Designing a minibinder against FeoA

An arginine stood at the edge of the binding site, on a loop just beyond one of the target's strands, with a pair of neighbouring phenylalanines on another loop. The target was FeoA, a ferrous iron transport system protein from Sphingomonadales, and the starting binder was a 73-residue miniprotein. All structures and effects on binding described here came from computational prediction, not from laboratory measurement.

Target sequence: MRLSDLPLRKAAHISEIDWSSLGEAEAKRLRELGFDEGVAIEALHSGSFFSRDPIAFRVGRMTVAIRRAQASAIRVALA

Starting binder sequence: DNNLVSVFAESPDKEVLEKVIQELASAGKLKRALIMPVPDKDGDDYVALLEVEKLDEAVKKVLRKYGFKVEDQ

This is the structural model for those sequences.
């Protein structure tokens, strides 16, 4: 399933990242933040009614927010 | 804590988010806050997750003061 469709509080692991669908700078920054195949991930908060974007995730031991379009480039597998 | 209203406020200027947090906390409206990076083409933006008990007019005034959109929805 895509990361953008992962239910809140559901634990998963990154199975695939479509790096080619992301801008080069965005992809570099996501790698720096710890997005990689096999990394544990959980959705914490999804879009507020003020911004609607981004979505907050726990990635490994970090908390980061990414845009919905960025999340749609990432596939996850449930445990 | 499950009945809290979550507000995302986004800014390229982390200091703006810190000021919003300070004002909400000073008004006794803020239960929790977290500032996170958001990857972007030209470097990071920042987003604050603000948890309040309800989205009342006092909270809306602070958000609007710093240029954030607030809708009655």
């Amino acid at each position: 399933m895509r990361l953008s469709d992962l239910p809140l509080r559901k634990a998963a692991h990154i199975s695939e990242i479509d790096w080619s669908s992301l801008g080069e700078a965005e992809a570099k920054r996501l790698r720096e933040l710890g997005f990689d195949e096999g990394v544990a991930i959980e959705a914490l908060h999804s879009g507020s009614f003020f911004s609607r974007d981004p979505i907050a995730f726990r990635v490994g031991r970090m908390t980061v927010a990414i845009r919905r379009a960025q999340a749609s480039a990432i596939r996850v597998a449930l445990a | 804590d499950n009945n809290l209203v979550s507000v995302f406020a986004e800014s390229p200027d982390k200091e703006v988010l810190e000021k919003v947090i300070q004002e909400l906390a000073s008004a006794g409206k803020l239960k929790r806050a977290l500032i996170m990076p958001v990857p972007d083409k030209d470097g990071d933006d920042y987003v604050a997750l603000l948890e309040v008990e309800k989205l009342d007019e006092a909270v809306k005034k602070v958000l609007r003061k710093y240029g954030f959109k607030v809708e009655d929805q």

That arginine was the target's R67, and the phenylalanines were F49 and F50. The site also took in the strand from T63 to I66, H45 and P54 nearby, and a helix bearing E26, R29 and L33. The binder met this surface mainly with three strands and their loops. Each variant was compared with the reference, meaning the best design up to that point, which at first was the starting binder.

1. K41W replaced a binder loop lysine that lay against the target's E26. The mutation was predicted to impair binding, and the reference was unchanged. The variant could not be placed on the target with confidence, so its contacts were unknown. A flexible, positive side chain suits an acidic neighbour, and a rigid indole may have been too bulky here or too poor a partner for the glutamate.

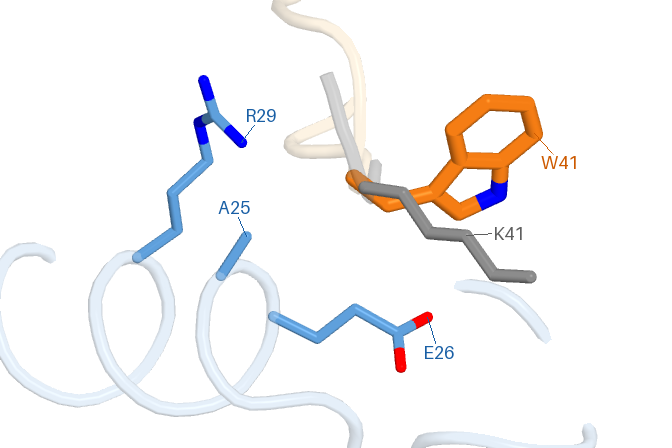
K41W near the target's A25, E26 and R29, with the old side chain in gray, the new one in orange and target residues in blue. Here and below, any dashes link polar atoms that lie close in one sampled model; the text counts only contacts that most of the models share.

2. E10Q altered a glutamate in the binder's first strand that formed a salt bridge with the target's R67. Computed binding went down, and E10 stayed. No reliable binding arrangement emerged. Glutamine has nearly the shape of glutamate but no charge, which suggested that the negative charge facing R67 was what mattered.

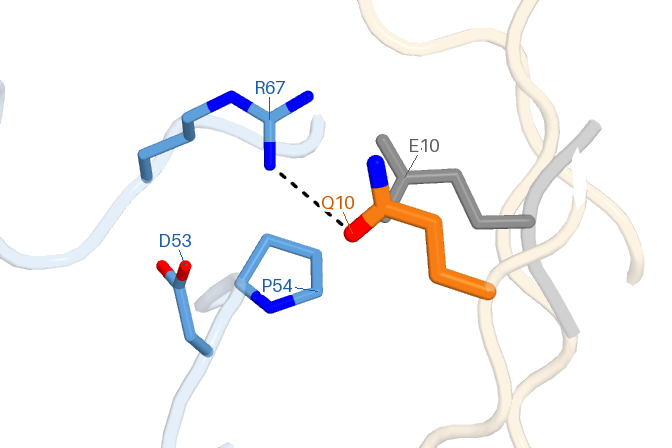
E10Q with the target's D53, P54 and R67.

3. E71L changed a loop residue near the binder's C-terminus that only grazed the target's F50. It was predicted to be tolerated, with no real gain, and was not carried forward. The leucine merely brushed the target's S48 and F49. A hydrophobic side chain pays off when it buries surface, and this one probably buried too little.

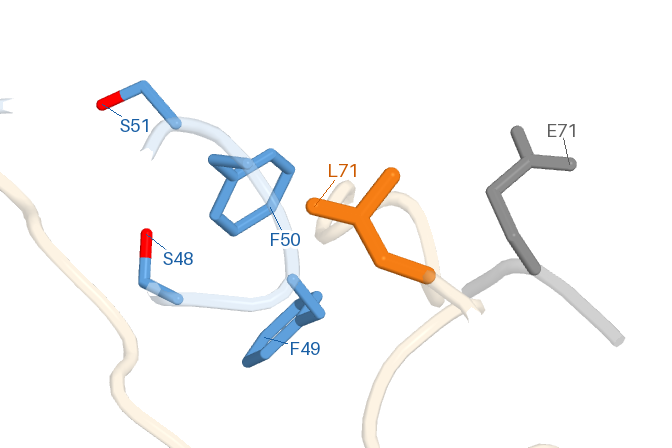
E71L by the target's S48, F49, F50 and S51, with the old binder superimposed on the new pose.

4. M36N exchanged a methionine in the binder's second strand that rested on the target's A56, T63, V64 and A65. The exchange was predicted to be damaging, so M36 was retained. The variant's position on the target was uncertain. Methionine is long and pliable enough to spread across such a largely nonpolar patch, whereas the shorter, polar asparagine would probably have left it poorly covered.

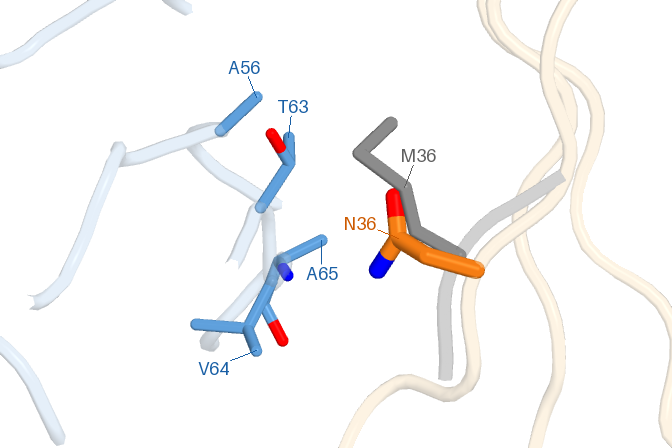
M36N with the target's A56, T63, V64 and A65, the variant superimposed on the earlier design's pose.

5. F8Q replaced a phenylalanine in the binder's first strand that sat against the target's H45, S48 and P54. Computed binding went up, and this variant became the reference. Q8 lay against H45 and G47 and hydrogen-bonded to H45 and to the backbone of G47 and P54. Elsewhere, the binder's S6 gained a backbone hydrogen bond to H45, and its P39 reached the target's V64. This corner offered exposed polar groups, which an amide could apparently satisfy and a phenyl ring could only cover.

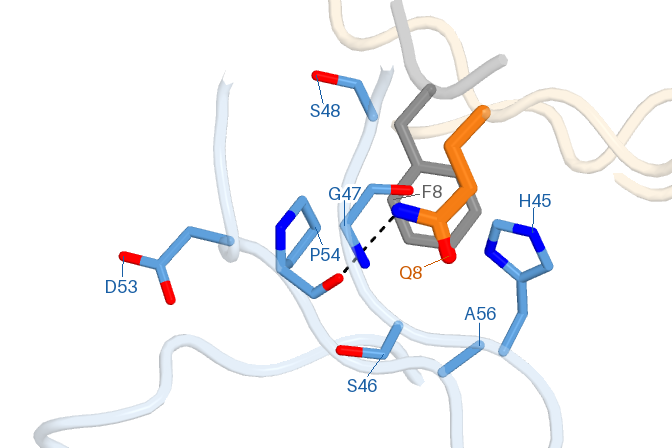
F8Q among target residues including H45, G47, S48 and P54.

6. P37F changed a proline in the binder's second strand whose backbone was hydrogen-bonded to the backbone of the target's A65. Predicted binding went down, and the proline was kept. No dependable pose was obtained. Strands must come close to pair through their backbones, and a large ring beside the target's helix may have held them apart.

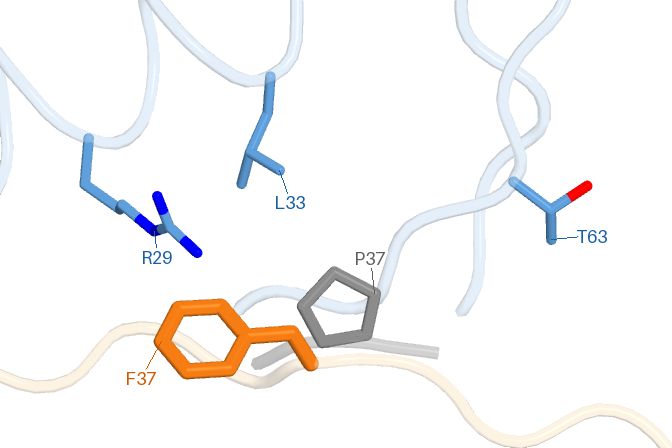
P37F near the target's R29, L33 and T63.

7. V38L lengthened a residue in the binder's second strand that touched the target's P54, A65 and R67. The mutation was predicted to be advantageous and joined F8Q in the reference. L38 kept those contacts and added the target's I66, while the binder's V47 came to rest on A65. The binder's P39 lost I66, and Q8 traded its contacts with G47 for a hydrogen bond to the H45 backbone. One extra carbon probably filled the hollow beside R67 more completely.

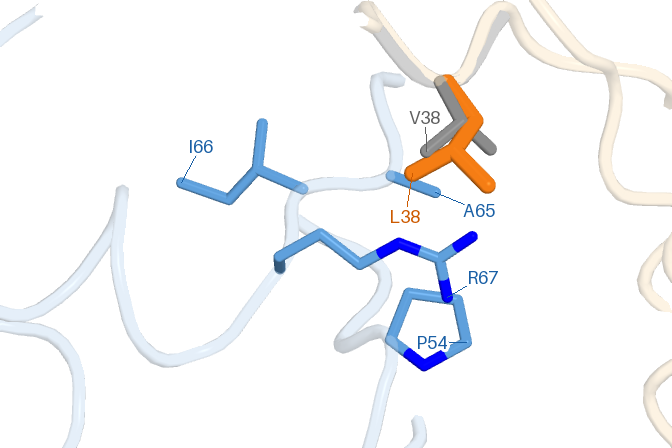
V38L with the target's P54, A65, I66 and R67.

8. L49F enlarged a leucine in the binder's third strand that leaned on the target's H45. This was predicted to impair binding, and L49 remained. The new ring touched more of the target, reaching P54, A56 and A65 as well, but the binder's S6 and Q8 lost their hydrogen bonds to H45. The added bulk seemed to have disturbed the neighbouring polar contacts, a reminder that touching more residues need not mean a better fit.

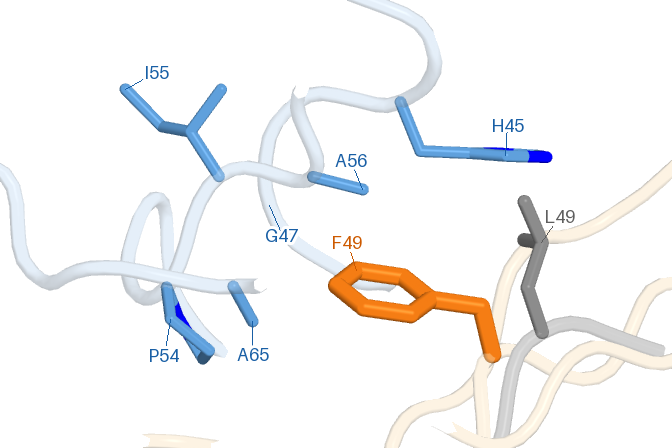
L49F among target residues including H45, P54, A56 and A65.

9. L38Q put an amide in place of the binder leucine that nestled against the target's P54, A65, I66 and R67. Computed binding fell sharply, and the reference kept L38. The variant had no trustworthy pose. Glutamine had found hydrogen-bond partners at binder position 8, but here it probably faced mostly carbon, with little to repay the cost of shedding its water.

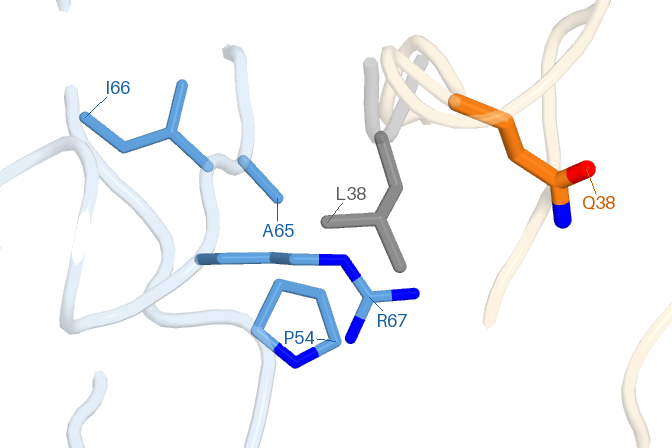
L38Q with the target's P54, A65, I66 and R67.

10. P37T replaced the binder proline that now touched the target's L33 as well as pairing with the A65 backbone. Computed binding was essentially unchanged, and the reference stayed as it was. Threonine preserved both interactions, with some reshuffling around the binder's Q8 and P39. Taken with P37F, this suggested that the position needed a compact side chain more than proline itself.

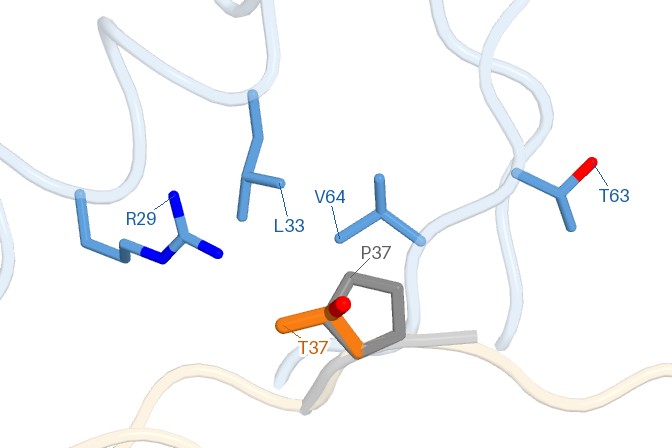
P37T with the target's R29, L33, T63 and V64.

11. E10W substituted tryptophan for the binder glutamate paired with the target's R67. It was predicted to be damaging and was set aside. The indole made only glancing contact with the arginine. The binder's D40 and D45 formed salt bridges with R67 instead, while S6 and Q8 lost backbone hydrogen bonds with the target's H45, and P37 lost the target's L33. As with E10Q, the likely cause was the missing charge at position 10, for which other acids apparently could not compensate.

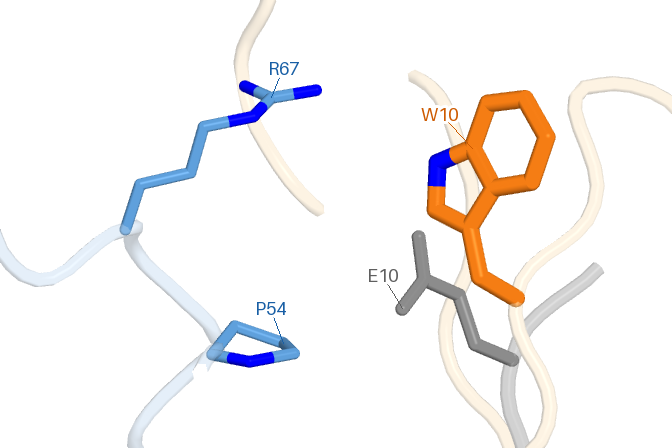
E10W beside the target's P54 and R67.

12. D40A trimmed a binder loop aspartate that had paired with the target's R67 in the starting design but by now only skimmed the target's E26. The mutation was predicted to improve binding and entered the reference. Alanine was equally marginal in its contact with E26, and the binder's Q8 regained contact with the target's G47. Removing an acid near another acid may have relieved repulsion, though the contacts alone did not establish this.

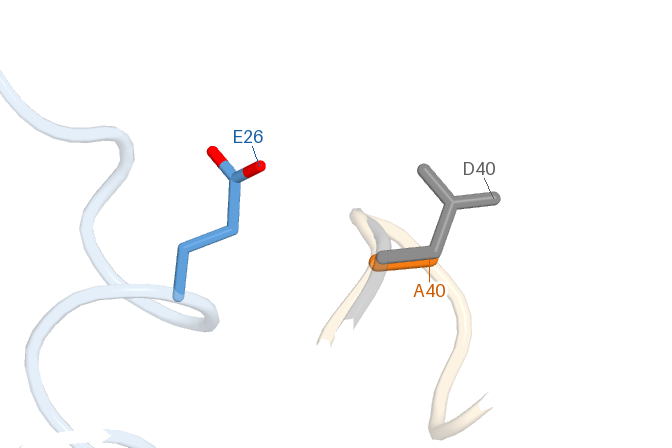
D40A near the target's E26.

13. A9I enlarged a residue in the binder's first strand that had no consistent contact with the target. Computed binding went up, and the variant became the reference. Isoleucine made no consistent contact either. However, the binder's Q8 recovered its hydrogen bond to the target's G47 backbone and the binder's L63 met the target's F49, while S6 let go of H45. The effect was presumably indirect: β-branched residues favor strands, and this one may have steadied the binder's fold.

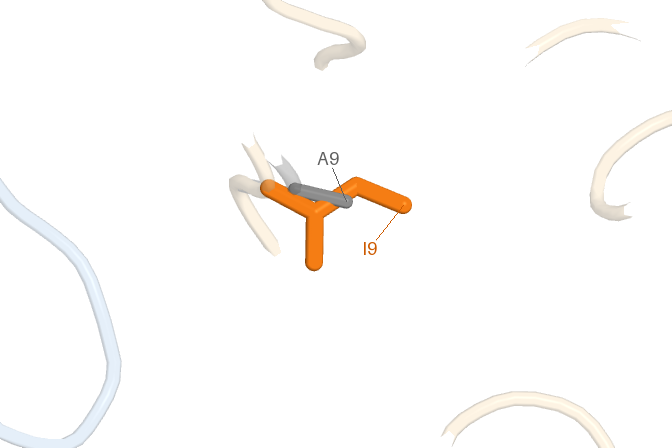
A9I, with no target residue close enough to be drawn.

14. D44N neutralized an aspartate in the binder's third strand that lay against the target's R29 and formed a salt bridge with it. The change was predicted to impair binding, so D44 was kept. Asparagine still hydrogen-bonded to R29, but the binder's P39 lost its backbone hydrogen bond to the target's Q70, and the binder's E71 slipped off F50. A neutral hydrogen bond seemed a poor substitute for the charge pair.

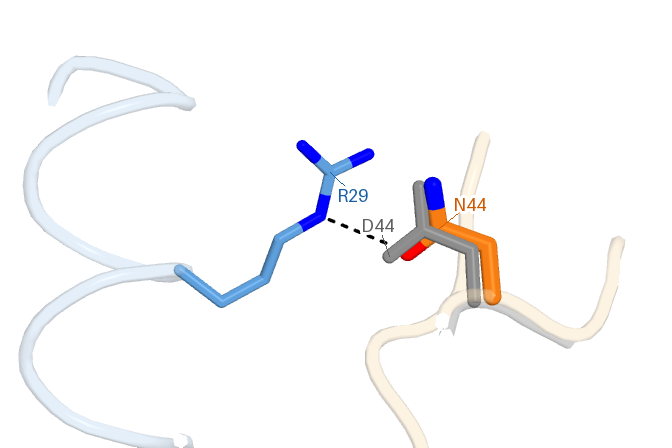
D44N facing the target's R29.

15. K41R swapped the binder's loop lysine, at this stage only lightly touching the target's A25 and E26, for arginine. The swap was predicted to be tolerated but brought no advantage, and K41 stayed. Arginine made the same faint contacts, and the hydrogen bond from the binder's P39 to the target's Q70 disappeared at no evident cost. Unlike tryptophan, arginine remained flexible and positive, which may have been all this position required.

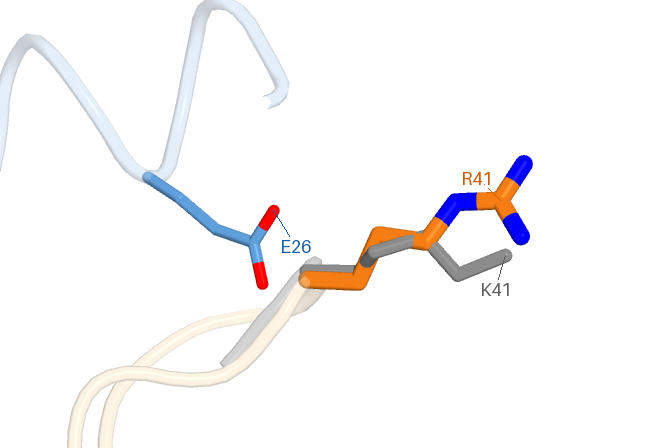
K41R near the target's E26.

16. L38F placed an aromatic ring where the binder's leucine fitted against the target's P54, A65, I66 and R67. It was predicted to be severely damaging and was not adopted. No convincing pose was found. Together with the valine and glutamine results, this pointed to a nonpolar hollow of limited size, which leucine filled and phenylalanine probably overfilled.

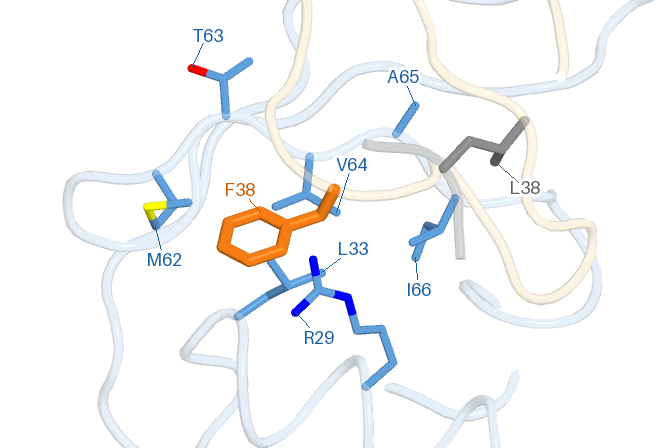
L38F among target residues including L33, V64, A65 and I66, the variant superimposed on the earlier design's pose.

The best design overall was the variant from step 13, carrying F8Q/A9I/V38L/D40A. It was predicted to bind far better than the starting binder, and its interface was modelled with confidence.

Final binder sequence: DNNLVSVQIESPDKEVLEKVIQELASAGKLKRALIMPLPAKDGDDYVALLEVEKLDEAVKKVLRKYGFKVEDQ

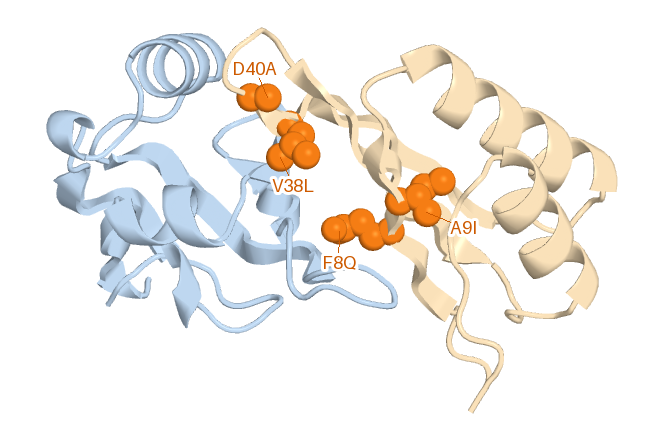
The whole final complex, with the target in pale blue, the binder in pale orange and side chains that differ from the start as orange spheres.

The predictions favored a binder strand paired with the target's backbone at A65 and carrying closely fitted side chains. That meant methionine at binder position 36 over the target's A56 and T63 to A65, compact proline or threonine at 37, and leucine at 38 beside the target's P54 and R67. Around this core they favored acids at binder positions 10 and 44, facing the target's R67 and R29, and glutamine at 8 to hydrogen-bond with the target's backbone near G47 and P54. The binder's V7, L55, L63 and V70 also covered the target's F49, although none of them was varied.

At the margins, the predictions preferred isoleucine at binder position 9 and alanine over aspartate at 40, and accepted lysine or arginine at 41. They weighed against neutralizing the acids at 10 and 44, putting polar amides at 36 or 38, and introducing large aromatic rings at 10, 37, 38, 41 or 49.